# Editing a nanobody against the FAD assembly factor SdhE

The surface that this nanobody covers on SdhE, an FAD assembly factor from Pseudomonadota, is built from helices and their adjoining loops. It mixes aromatic and aliphatic side chains with charged ones. The structures and binding effects described here are all model predictions, and experiments might show something different.

Target sequence: MDERRSERARLRWRCRRGTRELDTLLVSFFDRHFLSLPDAEKRLFRQLLELPDPDLHDYLFGWHETTDPAMARLLERIRAL

Starting nanobody: QVQLQESGGGSVQPGGSLTLSCAASGYTGSINMMGWFRQAPGKENEGVAAILVGNGVTTYADSVKGRFTISRDNAKDTVYLRMNSLKPEDTAIYYCASRNVNTRTGKFKKYWGQGTQVTVSS

Co-folded model of the target and the binder:
Amino acid sequence: MDERRSERARLRWRCRRGTRELDTLLVSFFDRHFLSLPDAEKRLFRQLLELPDPDLHDYLFGWHETTDPAMARLLERIRAL
Amino acid sequence: QVQLQESGGGSVQPGGSLTLSCAASGYTGSINMMGWFRQAPGKENEGVAAILVGNGVTTYADSVKGRFTISRDNAKDTVYLRMNSLKPEDTAIYYCASRNVNTRTGKFKKYWGQGTQVTVSS
């Protein structure tokens, strides 16, 4: 069994949060960019998806700012999609 | 140097409409978000609406969904907030905001307008 393909499918499912704005940003970013991310950024993306939807929303739209510079860079890439 | 100029505030009765505008000038760097925040007496500043410049995705606070619409002029650094079905609880100072970012480093600066008063009372 190819664990990487199974993991990607599960992760893609987790990008679907049930609101138009979050789904648009997260699913589009995943489909276009996730495979090409360095492993460290893949881990950060998984961490981002662990957040509750209100927190994820506020980070994505810059209503809250993260103190982690690597996460900040990832969020900017998602916003620029 | 960076300037955000709001206009369109005022007093209306409940159920009324207003459209706010915000023109941005003097920027260095890239704007990646423009939006509106508000502060009512005795409350903390809260996000009302925002638009991501790169892709046009918008968001709204739950309290204004279906009543407010944010839009941006394609050719200009100007954002609008159309506010319909206004309620007394929408009374606040409304601030335009822009978020300028260096996309390589993730460093950012936020800029705020002076604010425009919206009052909804009978």
């Amino acid at each position: 069994m190819d664990e990487r393909r199974s993991e990607r499918a599960r992760l893609r499912w987790r990008c679907r949060r049930g609101t138009r704005e979050l789904d648009t940003l997260l699913v589009s970013f995943f489909d276009r960019h996730f495979l090409s991310l360095p492993d460290a950024e893949k881990r950060l993306f998984r961490q981002l998806l662990e957040l509750p939807d209100p927190d994820l929303h506020d980070y994505l739209f810059g209503w809250h700012e993260t103190t982690d510079p690597a996460m900040a860079r990832l969020l900017e890439r998602i916003r620029a999609l | 140097q960076v300037q955000l100029q709001e206009s369109g505030g005022g007093s209306v009765q409940p159920g009324g409409s207003l459209t706010l505008s915000c023109a941005a000038s003097g920027y260095t760097g890239s704007i990646n978000m423009m939006g509106w925040f508000r502060q009512a007496p005795g409350k903390e500043n809260e996000g009302v609406a925002a638009i991501l410049v790169g892709n046009g995705v918008t968001t709204y606070a739950d309290s204004v969904k279906g009543r407010f619409t944010i839009s941006r002029d394609n050719a200009k650094d100007t954002v609008y907030l159309r506010m319909n079905s206004l309620k007394p609880e929408d009374t606040a100072i409304y601030y335009c905001a822009s978020r300028n970012v260096n996309t390589r480093t993730g460093k950012f600066k936020k800029y705020w307008g002076q604010g425009t008063q919206v009052t909804v009372s009978s």

Residues are numbered sequentially along each chain, without an antibody numbering scheme. Every edit is to the binder, and each step builds on, and is compared with, the best design so far.

## Step 1: T59M

In CDR2, T59 hydrogen-bonds to the target's H57 and packs against H57, F61 and W63. What happens if it becomes methionine?

The design ranks far lower. M59 keeps the packing and also reaches the target's E21, but the hydrogen bond is gone. Extra contact apparently cannot replace the threonine hydroxyl.

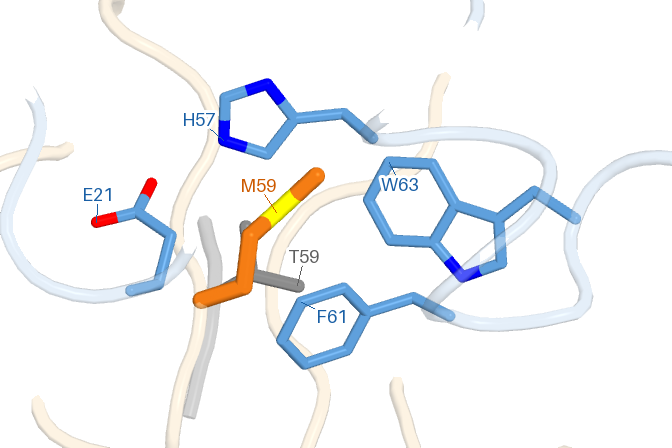
T59M beside the target's E21, H57, F61 and W63, with the old side chain gray, the new one orange and target residues blue. Throughout, dashed lines are the polar contacts of just the one model drawn; only those that persist from model to model count as bonds in the text.

## Step 2: T59A/R104Y

How does the binder fare with alanine replacing T59, the partner of the target's H57, and tyrosine replacing R104, a CDR3 residue with no steady target contact?

It ranks lower. A59 still touches H57 and F61 but loses the hydrogen bond and W63, while the binder's A50 gains contact with F61. Y104 finds no steady partner. Position 59 is the likelier cause, though the edits are not separated.

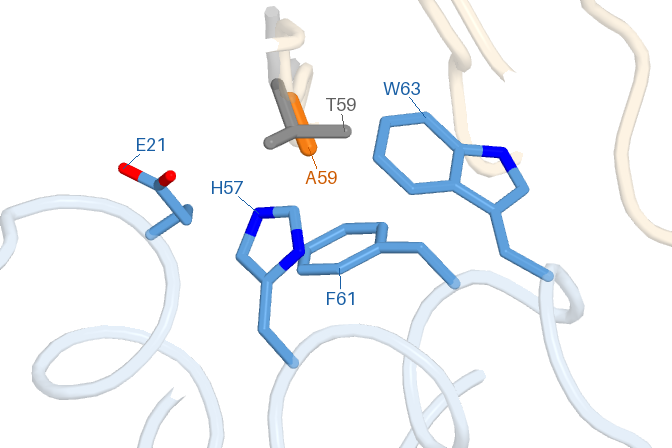
T59A with the target's E21, H57, F61 and W63.

## Step 3: T59I/R99W

R99 in CDR3 forms salt bridges with the target's E65 and E76, while lying near the like-charged R79. What if it becomes tryptophan as T59, bonded to the target's H57, becomes isoleucine?

The pair underperforms heavily in silico, and no reliable pose emerges. The edits remove both a charge and a hydroxyl, and either loss could be responsible.

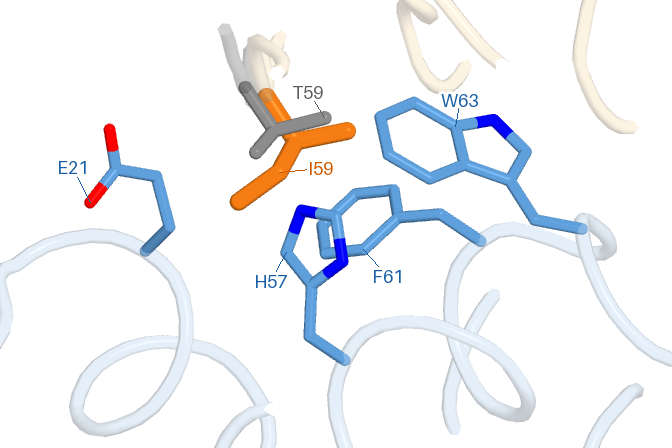
T59I with the target's E21, H57, F61 and W63.

## Step 4: N32F

N32 in CDR1 hydrogen-bonds to the target's E76. How does phenylalanine compare?

It ranks worse. F32 rests against the target's G62 and R79, and the bond to E76 disappears. The binder's M33 gains W63 and T59 trades W63 for E21, but R99 loses both salt bridges. The ring probably disrupts the polar network around the target's glutamates.

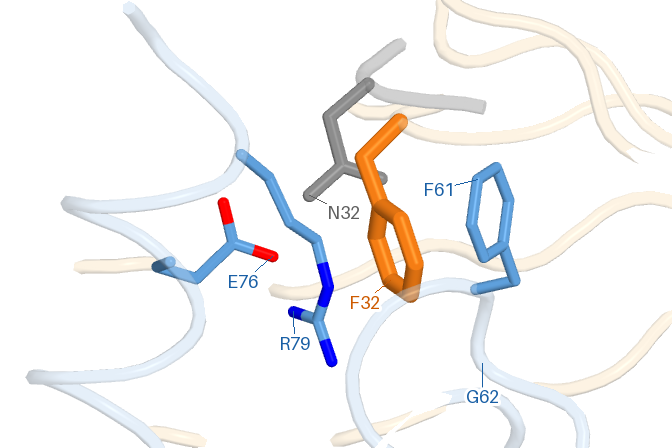
N32F among the target's F61, G62, E76 and R79.

## Step 5: V57W/R99Y

V57 in CDR2 packs against the target's E21, L25 and F61, and R99 pairs with E65 and E76. What do two aromatic replacements do?

The design ranks much lower and has no dependable placement on the target. Tryptophan may be too bulky for the valine's site, and tyrosine cannot form salt bridges, but their shares of the loss are unknown.

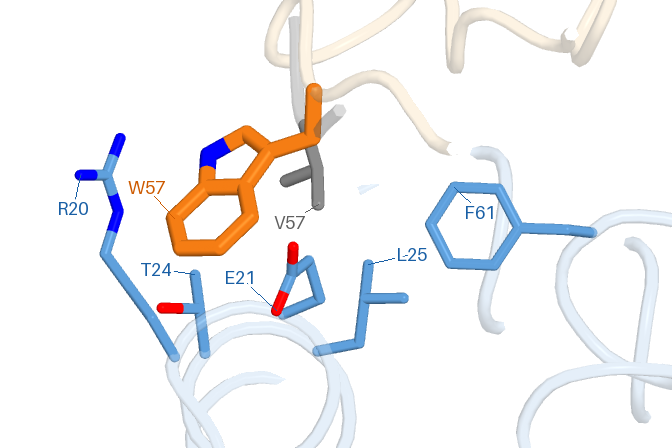
V57W with the target's R20, E21, T24, L25 and F61.

## Step 6: K110D

K110 in CDR3 hydrogen-bonds to the backbone of the target's G62 and forms a salt bridge with E65. What follows from reversing its charge?

This variant ranks far worse, with its pose left uncertain. Aspartate is short, cannot donate the hydrogen bond and would likely repel E65.

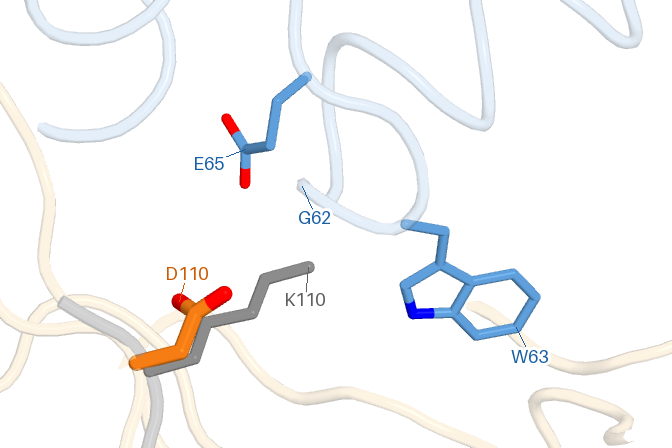
K110D near the target's G62, W63 and E65, with the variant laid onto the earlier design's pose.

## Step 7: F108Y

F108 in CDR3 lies against the target's E65. What difference does a hydroxyl on the ring make?

The design underperforms in silico by a wide margin. Y108 hydrogen-bonds to the backbone of the target's H64, E65 and T66 and packs against the first two. The binder's M33 and A97 gain W63, and T59 bonds to E21. However, T59 loses W63, R99 loses E65, and K110 loses G62. The new bonds seem to come with a shift that costs more valuable contacts.

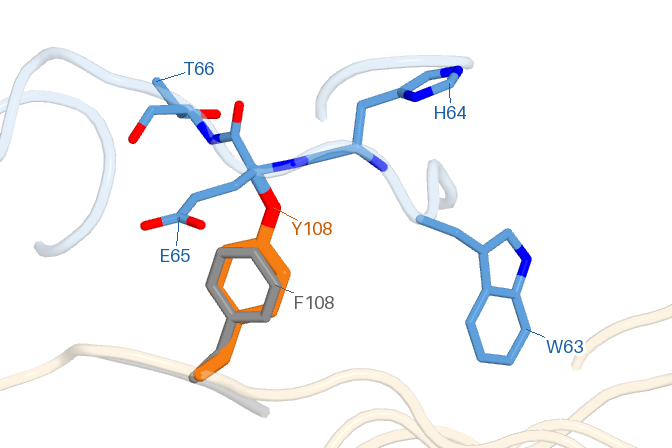
F108Y beside the target's W63, H64, E65 and T66.

## Step 8: F108Y/K110D

F108 and K110 both contact the target's E65, and K110 also bonds to G62. How do their edits behave together?

The combination ranks far lower and yields no trustworthy pose. Each edit is costly alone, and nothing suggests that one compensates for the other.

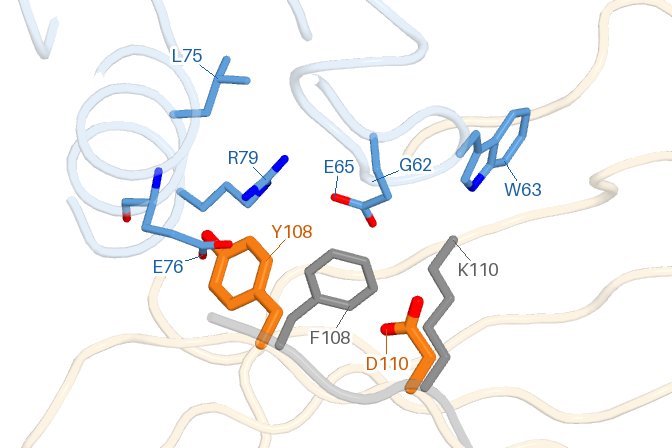
F108Y/K110D laid onto the earlier design's pose, with the target's G62, W63, E65, L75, E76 and R79.

## Step 9: M33R/N55I

M33 in CDR1 only grazes the target's F61. N55 in CDR2 hydrogen-bonds to the backbone of the target's R79 and touches L81. What happens with arginine and isoleucine in their places?

The ranking falls steeply, and the binder cannot be placed with confidence. Arginine may bring a charge too close to F61 and R79, while isoleucine lacks the amide for the backbone bond. Either could explain the result.

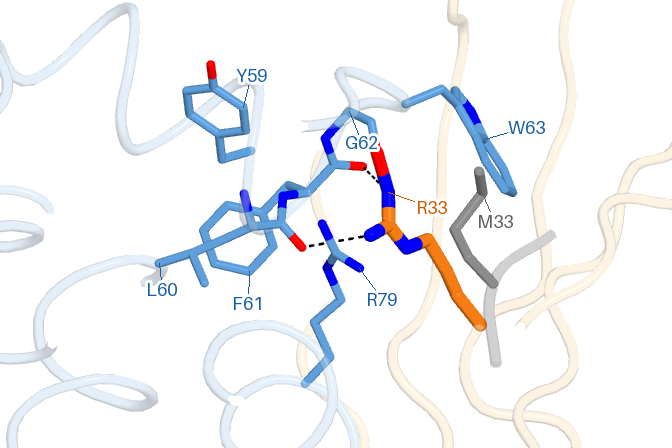
M33R with the target's Y59, L60, F61, G62, W63 and R79.

## Step 10: R104D

R104 has no lasting contact with the target. Does its charge matter?

The design ranks about the same with aspartate, and the edit is not kept. D104 makes no steady contact either, so this position probably lies too far out for its charge to count.

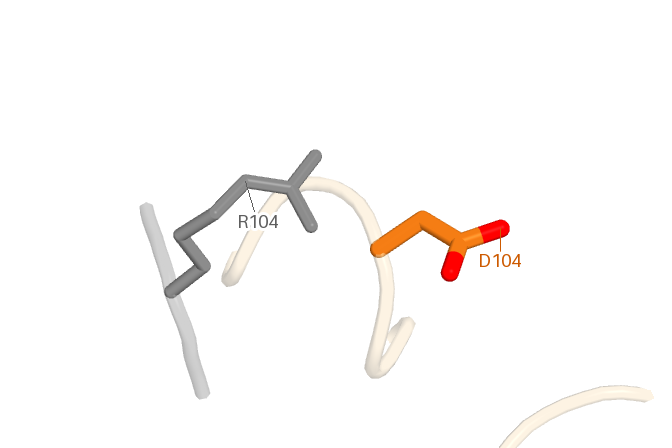
R104D, with the old binder laid onto the new pose and no target residue close enough to draw.

## Step 11: N55F/T59V

N55 bonds to the backbone of the target's R79, and T59 to H57. How do phenylalanine and valine serve instead?

They rank much worse, without a convincing pose. Valine has nearly the shape of threonine, but neither new side chain can make the original hydrogen bond. Losing both may leave CDR2 poorly anchored.

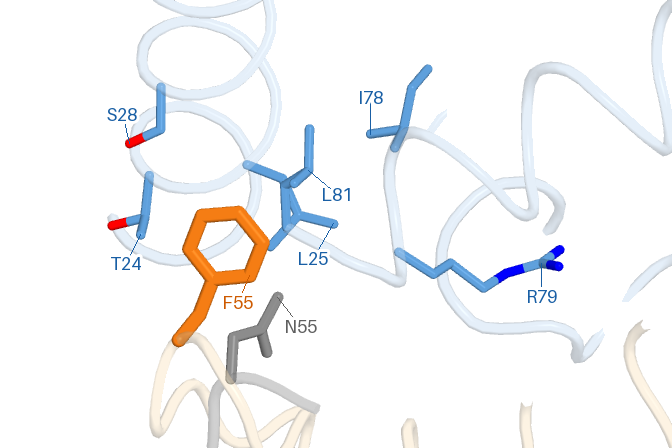
N55F with the target's T24, L25, S28, I78, R79 and L81.

## Step 12: V101I

V101 in CDR3 just brushes the target's E76. What does one more carbon do?

The ranking is essentially unchanged, so valine stays. I101 does pack against E76, but a little nonpolar contact with an acidic side chain seems to be worth little.

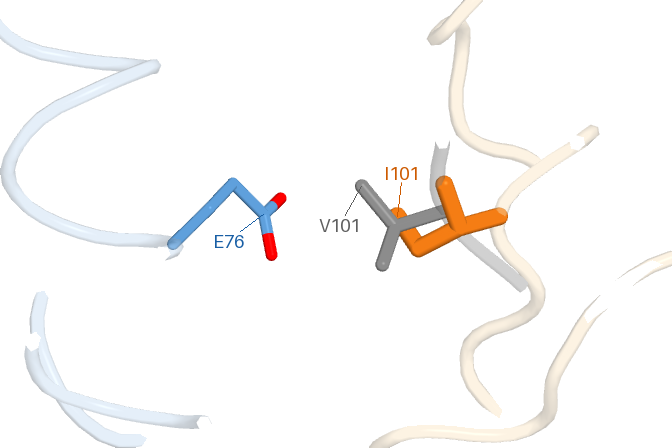
V101I next to the target's E76.

## Step 13: T59Y/T105V

T59 bonds to the target's H57, whereas T105 in CDR3 has no steady partner. What comes of tyrosine and valine here?

In silico, the design underperforms greatly. Y59 packs against the target's E21, H57 and F61, losing the hydrogen bond and W63, and V105 stays clear. The binder's M33, A97 and R99 now touch W63, while K110 loses G62. A hydroxyl on so long a side chain probably cannot stand in for threonine's, though T105V may also contribute.

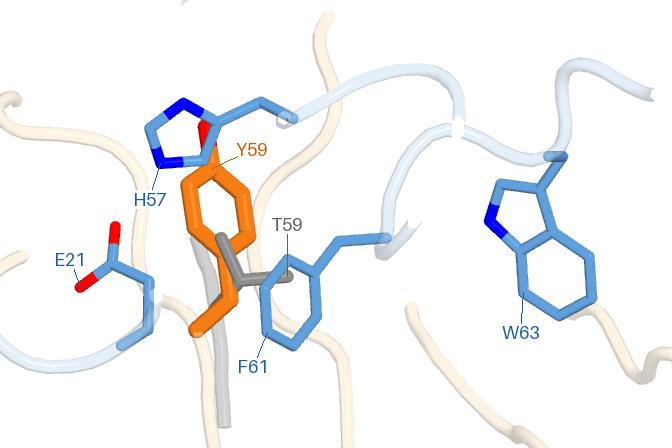
T59Y with the target's E21, H57, F61 and W63.

## Step 14: N55R/T59P

What if N55, bonded to the backbone of the target's R79, becomes arginine, and T59, bonded to H57, becomes proline?

This design ranks far below the best design so far, and its pose is unresolved. Arginine puts a positive charge near R79, while proline removes the hydroxyl and may distort the strand. The two effects cannot be told apart.

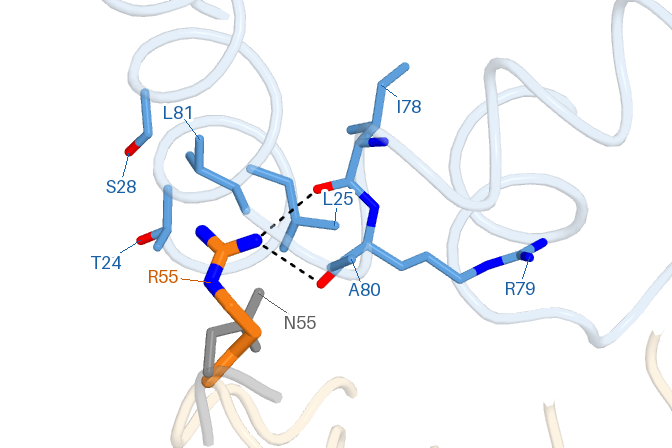
N55R with the target's T24, L25, S28, I78, R79, A80 and L81.

## Step 15: R104F

R104 makes no steady contact with SdhE. How does a nonpolar ring fare there?

The two designs rank about level, and arginine is retained. F104 also stays off the target, consistent with a position outside the interface.

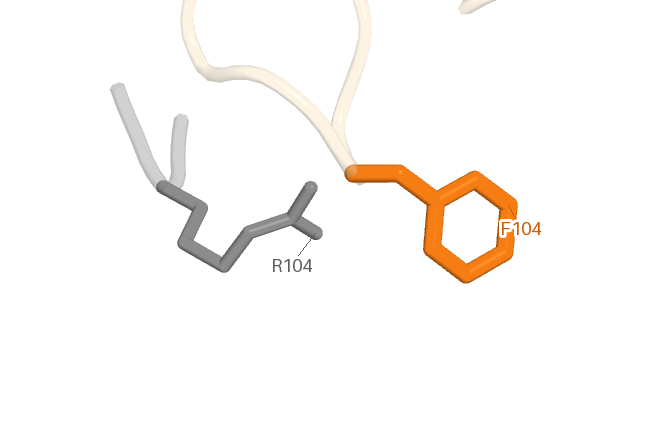
R104F, with the old binder laid onto the new pose and no target residue within drawing range.

## Step 16: G54S/V57I

G54 in CDR2 has no steady target contact, and V57 packs against the target's E21, L25 and F61. What happens when each grows a little?

The design ranks higher and becomes the best design so far, with both edits carried forward. S54 hydrogen-bonds to the backbone of the target's R79 and A80 and packs against A80. I57 keeps the valine's contacts and adds T24, while the binder's T59 gains a hydrogen bond to E21. These small additions plausibly fill spare room without displacing existing bonds, but neither edit can be credited alone.

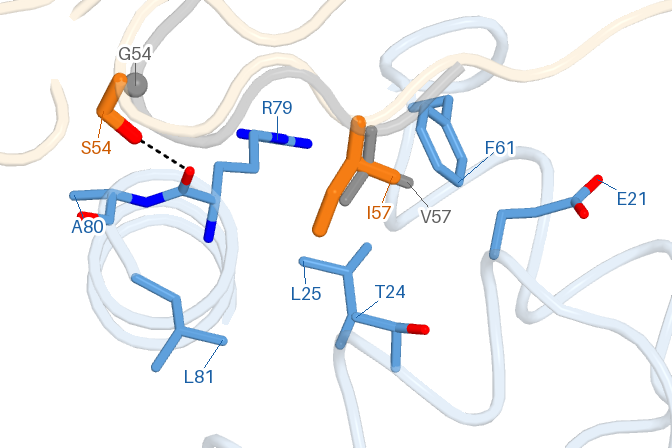
G54S/V57I with the target's E21, T24, L25, F61, R79, A80 and L81.

## Step 17: M33I

In the best design so far, M33 packs against the target's F61. How does a branched side chain compare?

Isoleucine outperforms methionine in silico and is kept. I33 touches both F61 and R79, although the binder's K110 loses its salt bridge with E65. The stiffer side chain may fit better between the aromatic ring and the arginine's aliphatic stem.

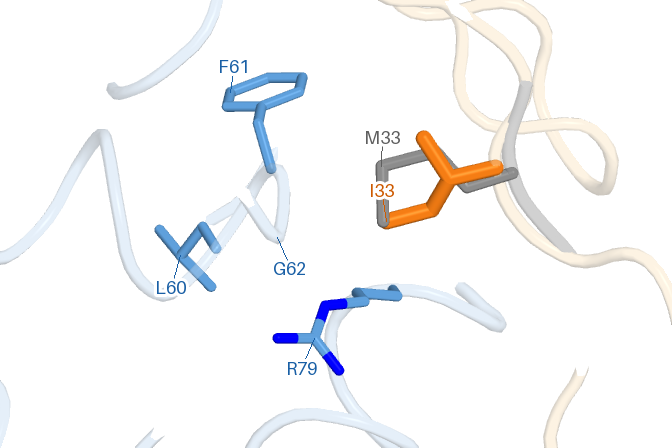
M33I among the target's L60, F61, G62 and R79.

## What SdhE wants from a binder

The best design overall is M33I/G54S/V57I, which ranks far higher than the start and has a confidently predicted interface.

Final nanobody: QVQLQESGGGSVQPGGSLTLSCAASGYTGSINIMGWFRQAPGKENEGVAAILVSNGITTYADSVKGRFTISRDNAKDTVYLRMNSLKPEDTAIYYCASRNVNTRTGKFKKYWGQGTQVTVSS

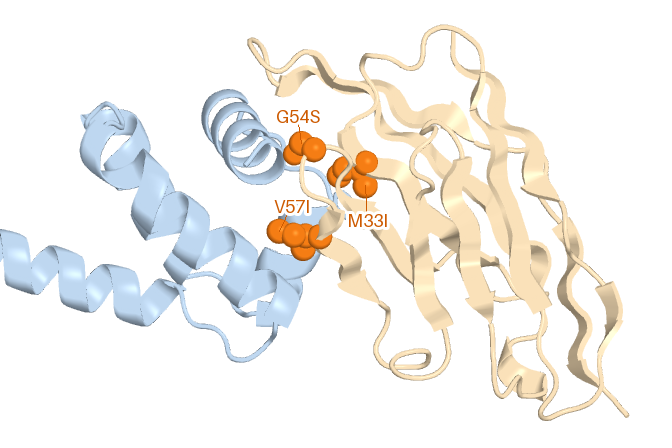
The final complex, with the target pale blue, the binder pale orange and the side chains that differ from the start as orange spheres.

The predictions favor moderately sized nonpolar side chains around the target's L25 and F61, supplied by the binder's I33, L52 and I57, with F37 and A50 covering W63.

Around this core they favor short polar residues. The binder's S54 and N55 bond to the target backbone at R79 and A80, N32 bonds to E76, and T59 bonds to E21 and H57. Every design that replaces T59 ranks lower, although only methionine is tried alone.

The target's glutamates appear to suit positive partners: the binder's R99 pairs with E65 and E76, and framework residue K65 with E21. The predictions also favor keeping the binder's F108 against E65 and K110 bonded to the G62 backbone. Its position 104 tolerates very different side chains, and enlarging V101 brings no clear gain.

The changes to avoid, by these predictions, are an acid at binder position 110, tyrosine at 108, and the exchange of polar anchors for bulky or nonpolar groups. New contacts seem to help most when the surrounding hydrogen bonds survive.